Researcher: This site on a response regulator receiver from Rubinisphaera mixes clustered carboxylates with oily methionines. How does a minibinder make up for the water it strips from those charges while also covering the nonpolar surface?

The target sequence: MTLTSRHVVVLEDCDEDFATVKEASTQWSQPVRITRFTQLQPALEAIEQESFEPPVLFLLDLSVPGGSGLELLQAIKKHARLRVIPTVILSTTDNPAEIRSCYKAHANAFHMKEMETPRMVNLVSSIFQYWLGRVRLVDPARNLLRG

The starting binder: GFEELIEELRATEKLLATPGMKRKYRDMLEALREAARTGGRDTPASRRFRLRALSALRKAIRSSFNPPEDKALYRRQLSVIKRLDAAVRAANGQ

Here is the predicted structure of the unmutated complex.
Amino acid sequence: MTLTSRHVVVLEDCDEDFATVKEASTQWSQPVRITRFTQLQPALEAIEQESFEPPVLFLLDLSVPGGSGLELLQAIKKHARLRVIPTVILSTTDNPAEIRSCYKAHANAFHMKEMETPRMVNLVSSIFQYWLGRVRLVDPARNLLRG
Amino acid sequence: GFEELIEELRATEKLLATPGMKRKYRDMLEALREAARTGGRDTPASRRFRLRALSALRKAIRSSFNPPEDKALYRRQLSVIKRLDAAVRAANGQ
């Protein structure tokens, strides 16, 4: 029996917010492997070097040390092989200019974080249910074998 | 104390670009005040909420920063948040 691992890459510097992502992932019906970046520059370098196995989902905070998650979103969507991977923004703000910039950079969705922790876990669980459970995704392993 | 530091964060509202962000900021500050006032047990859930709220405030400030004319206020507000964060974490160690 072959289990398809669901790999999710997360840009999140706040340990307590990341804990809500971890909690939501343990509630998901299949194993989820998470690669976490806490700073922009290491994440950008990892994209350029392709130093992680391609995920089925990117989940990005916009505000992290070293800059903006928008820069990482742009790098993902300019990347020939990664741009097909759903990239979802999870942000503390709903600034209209930031929302517009993210969608112009081809974000697949933009969500505002919930202040109440149980609501935040539910929000992330809903993101996982939709993107990992209901959406038909490009197989990242097959996409990379071309190259 | 905590209330003085939280009150000092009110000045940050003028750094925020939109009415929606200003309202969110006010709600976060009120939630922090309410948590401080209850004086009840410092539960893991309450601590996580407060640390998440402080992270959200810091990120709201960073997304709205407009140097150089606001640089001193920006630094001061981040310092206040750092002190509140440290205080919440120290209570967890008790």

Modeller: It begins with helix 3 facing the acidic residues and helix 2 lying alongside. All structures and changes in binding here are computed predictions, not measurements.

Researcher: What does K59→T, in binder helix 3, do?

Modeller: It is predicted to diminish binding sharply. The lysine forms salt bridges with target E12, D13 and D61, despite the like charge of target K113 nearby. With threonine, no reliable pose emerges, probably because a short, neutral side chain cannot compensate the acidic cluster. K59 stays.

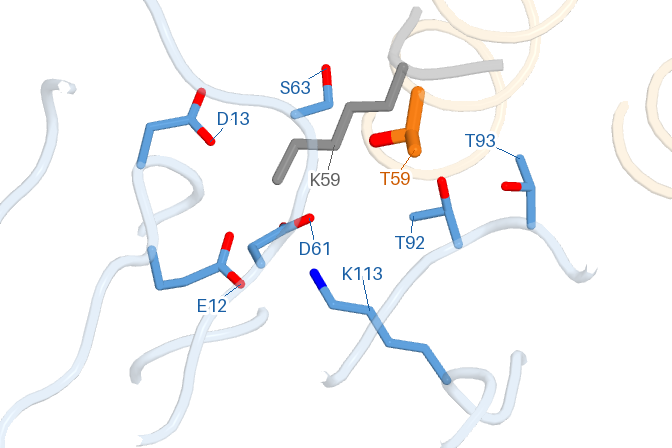
K59→T overlaid on the earlier pose near target E12, D13 and D61, with the old side chain gray, the new one orange and target residues blue. Dashes in these pictures mark polar contacts in a single prediction; a bond that most other predictions lack is treated as absent in the text.

Researcher: And reversing a charge in helix 2, with K24→E?

Modeller: Predicted binding is essentially unchanged. Glutamate keeps lysine's packing on target M112 and adds a hydrogen bond to the M115 backbone, but sits near the like-charged E114. Elsewhere, binder R58 and R89 lose salt bridges while T18 gains a hydrogen bond. These changes may cancel, and the swap is not kept.

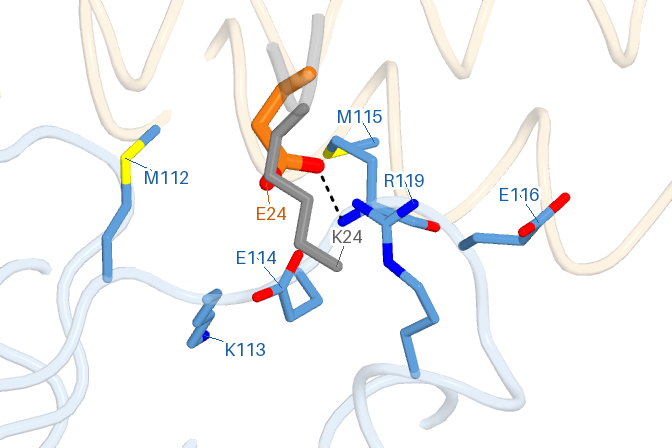
K24→E near target M112, E114 and M115, with the old binder overlaid on the new pose.

Researcher: What about K24→M and M28→L in helix 2, together with A60→Q in helix 3?

Modeller: The trio is predicted to boost binding, and becomes the parent sequence, the basis for further swaps. Position 24 leaves target M112 and only grazes M115, while position 28 loses its hold on M115. Glutamine reaches farther than alanine and hydrogen bonds to the target's T92 backbone. Binder R23 also gains a salt bridge with target D94. No single swap can be given the credit.

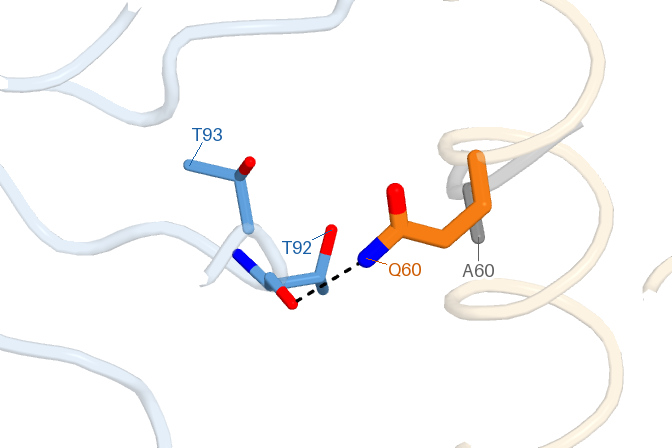
A60→Q beside target T92 and T93.

Researcher: Does S63→N, in the binder loop after helix 3, matter?

Modeller: It is predicted to leave binding about level. Serine only brushes target E98, whereas asparagine hydrogen bonds to it. That bond may merely replace one with water. The parent sequence stands.

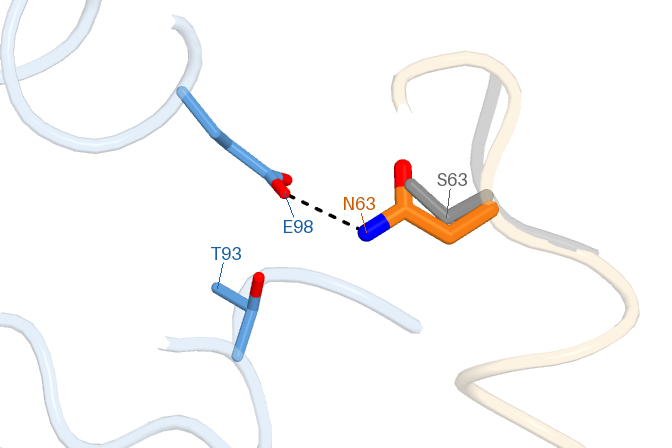
S63→N near target T93 and E98.

Researcher: How do R23→A in helix 2, A53→E in helix 3 and the loop swap N66→T fare together?

Modeller: They are predicted to diminish binding greatly, and are dropped. Alanine gives up arginine's salt bridge with target D94 and its packing on M112. Positions 53 and 66 lose faint contacts with target M115 and N95, and the pose shifts. Removing a positive charge and adding a negative one plausibly suits this acidic surface poorly, though the effects cannot be separated.

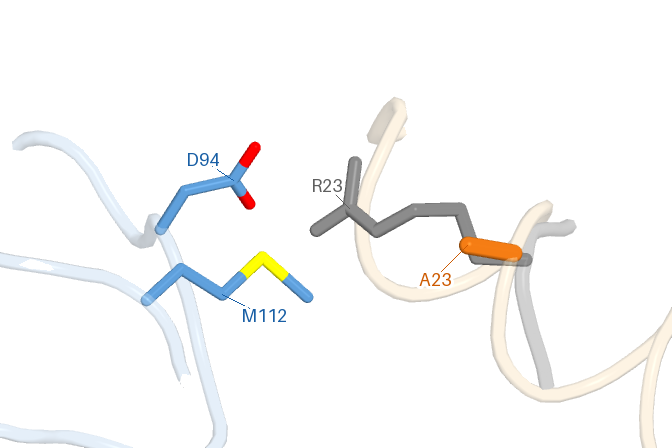
R23→A near target D94 and M112.

Researcher: What happens with R52→H in helix 3?

Modeller: Little change in binding is predicted. Arginine forms a salt bridge with target D17, hydrogen bonds to the backbone of E114 and M115, and packs on E16, M115 and M120. Histidine keeps much of the packing and hydrogen bonds to D17 and T117, so a different polar network seems able to serve. The parent sequence retains arginine.

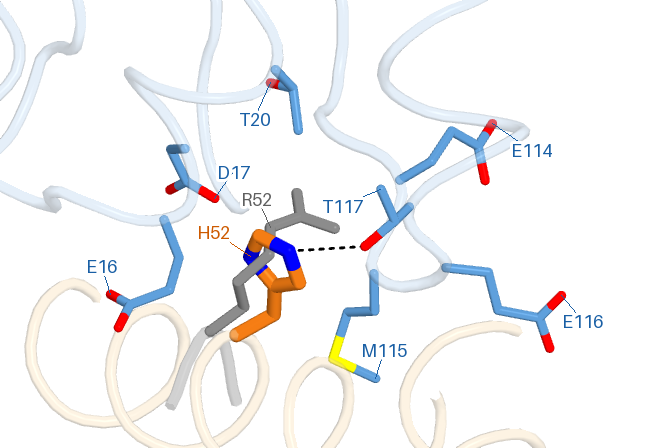
R52→H among target E16, D17, M115 and T117.

Researcher: And A56→P, one turn along?

Modeller: That is predicted to diminish binding steeply. Both residues pack on target T92, but proline lacks the amide hydrogen a helix needs and may distort it. Consistent with that, binder Q60 and F65 lose hydrogen bonds involving backbone atoms, although Q60 finds another to T92, and R48 slips off target E16. Alanine stays.

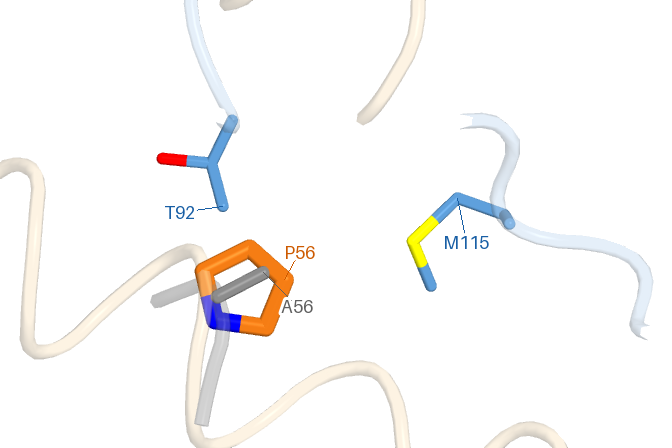
A56→P near target T92 and M115.

Researcher: What of the loop swap T18→I, with F49→K and R52→A in helix 3?

Modeller: This round is predicted to diminish binding severely, and is discarded. No dependable pose remains. T18 has no steady contact in the parent sequence, but F49 covers target M115 and R52 ties D17 to the E114–M115 backbone. Losing both the aromatic ring and that polar network is a likely cause, though neither loss is isolated.

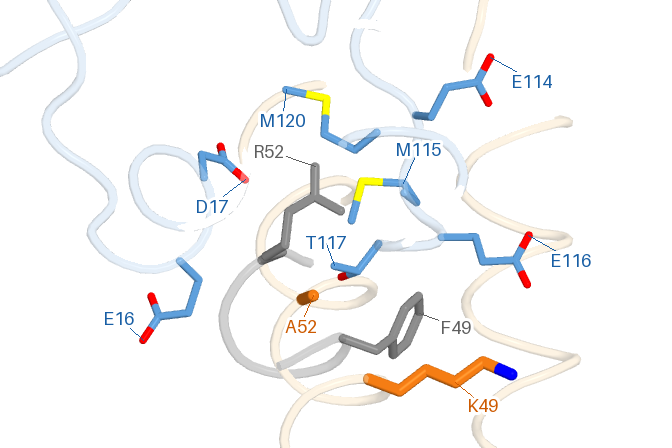
R52→A and F49→K overlaid on the earlier pose near target D17, E114 and M115.

Researcher: What does A11→R do in helix 1?

Modeller: It is predicted to boost binding, and joins the parent sequence. Neither residue makes steady contact with the target. Elsewhere, binder T18 gains a hydrogen bond to target D94 and binder D27 packs on M115, while R23 lets go of D94 and M112. Extra positive charge may suit an acidic target, but the contacts give no direct explanation.

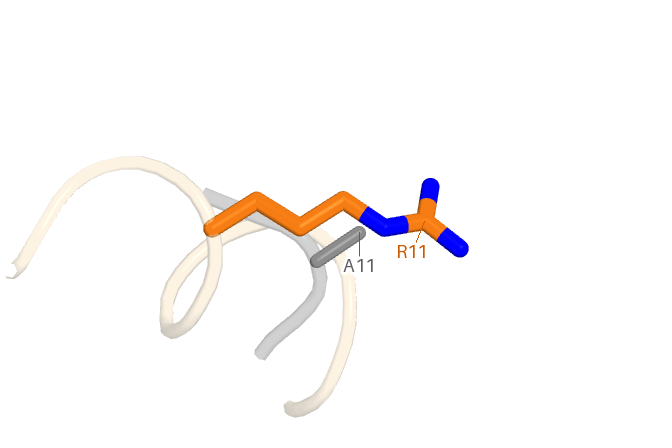
A11→R, with no target residue close enough to be drawn.

Researcher: And R48→Q in helix 3?

Modeller: Here the swap is predicted to diminish binding markedly. Glutamine still packs on target E16 and T117, and even adds a hydrogen bond to T117, though binder T18 and N66 lose theirs to target D94 and N95. Arginine's charge near E16 may matter even without a salt bridge. R48 stays.

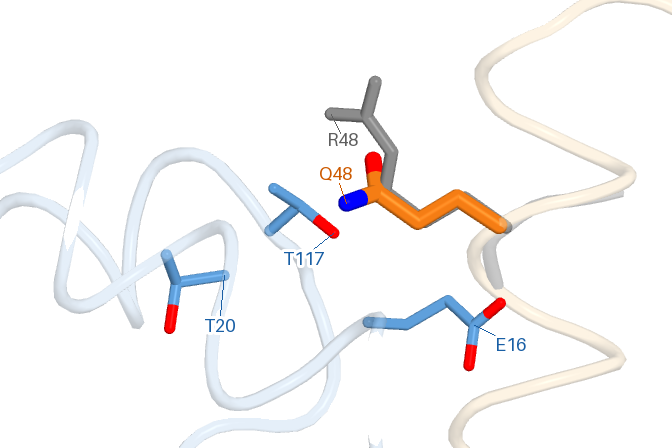
R48→Q near target E16, T20 and T117.

Researcher: How does position 56 take A56→Q?

Modeller: Glutamine is predicted to diminish binding, though less than proline, and is not kept. It adds packing on target M115 to that on T92, yet binder R48 again loses E16. Both replacements may disturb how helix 3 seats, which suggests a small, helix-friendly residue fits best.

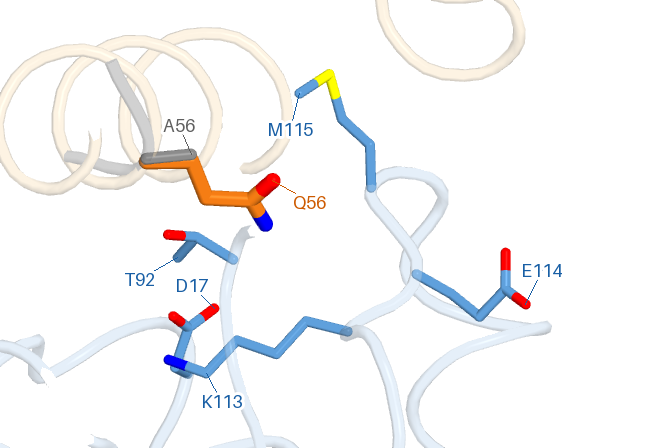
A56→Q near target T92 and M115.

Researcher: What about L9→F in helix 1?

Modeller: Phenylalanine is predicted to boost binding, and enters the parent sequence. Like leucine, it has no lasting target contact, and the only interface change is a lost hydrogen bond from binder N66 to target N95. The ring might improve the binder's own packing, but the contacts do not account for the gain.

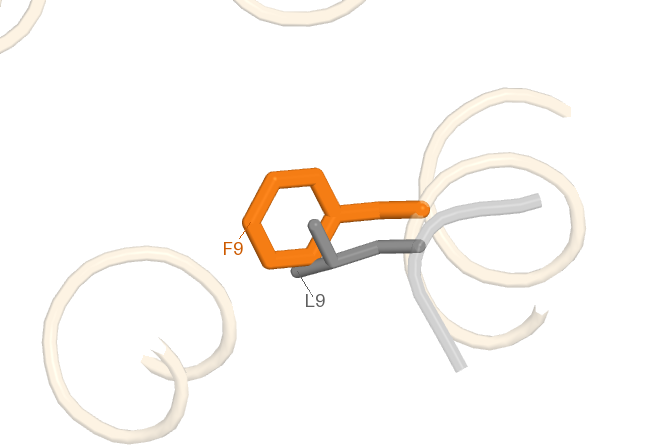
L9→F, with no target residue near enough to show.

Researcher: Back in helix 3, what does K59→Y do?

Modeller: It is predicted to diminish binding, so lysine remains. Tyrosine packs on target L62, S63 and E98 and hydrogen bonds to E98, but gives up the salt bridges with E12, D13 and D61. As with threonine, a neutral residue appears unable to replace the charge.

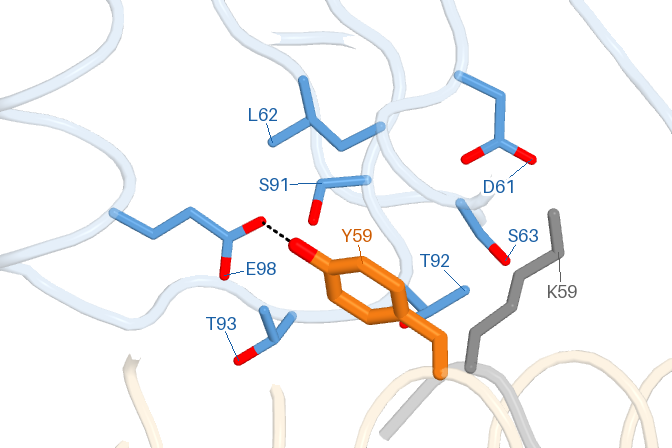
K59→Y near target D61, L62, S63 and E98.

Researcher: And G20→H in helix 2?

Modeller: The swap is predicted to diminish binding heavily, and is set aside. Glycine's backbone hydrogen bonds to target D94. Histidine trades that for a bond to the T92 backbone and packing on T92, T93, D94 and M112, while binder T18 and M21 lose their packing on P96 and T93. Its bulk probably prevents the close approach glycine allows.

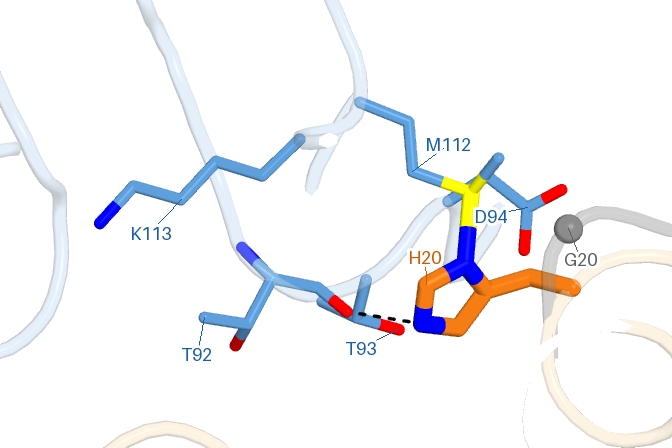
G20→H among target T92, T93, D94 and M112.

Researcher: What about M21→R in helix 2, F49→I in helix 3 and S63→H in the binder loop?

Modeller: Together they are predicted to diminish binding strongly, and none is kept. Arginine loses methionine's packing on target T93, and isoleucine scarcely reaches M115, which phenylalanine covers. Histidine keeps the hydrogen bond that serine now makes to target E98 and adds packing on L62. Binder T18 and G20 both release D94. Lost nonpolar packing may be responsible, but the swaps are not separated.

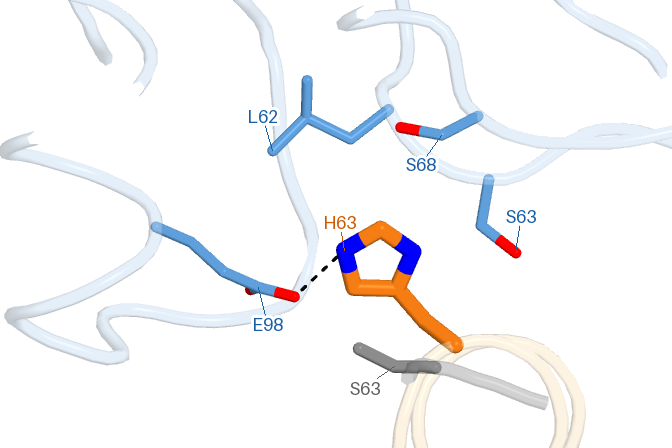
S63→H near target L62 and E98.

Researcher: Which design comes out best overall?

Modeller: The one carrying L9→F, A11→R, K24→M, M28→L and A60→Q. Together these are predicted to boost binding greatly over the start, with a confidently modelled interface.

Its sequence: GFEELIEEFRRTEKLLATPGMKRMYRDLLEALREAARTGGRDTPASRRFRLRALSALRKQIRSSFNPPEDKALYRRQLSVIKRLDAAVRAANGQ

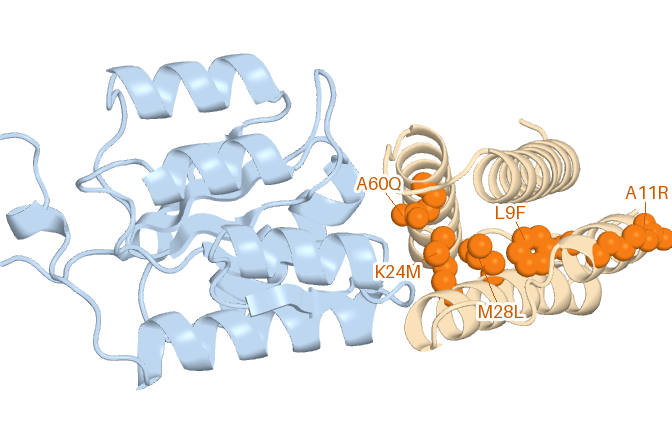
The final complex, with the target pale blue, the binder pale orange and side chains that differ from the start as orange spheres.

Researcher: So what does this target want from a binder?

Modeller: The predictions favor positive charge along helix 3: K59 at target E12, D13 and D61, and R48 beside E16. Position 52 suits a hydrogen-bond donor to target D17, either arginine or histidine. Small residues are favored at binder positions 20 and 56, where the chains come close.

With less certainty, since these swaps come in groups, they favor nonpolar F49 on target M115, M21 on target T93, and Q60 hydrogen bonding to target T92. Helix 1 can help without touching the target, as F9 and R11 suggest. They argue against neutralizing binder positions 48 or 59, putting proline in the middle of helix 3, and adding bulk at 20 or 56, even when the new side chain makes more contacts.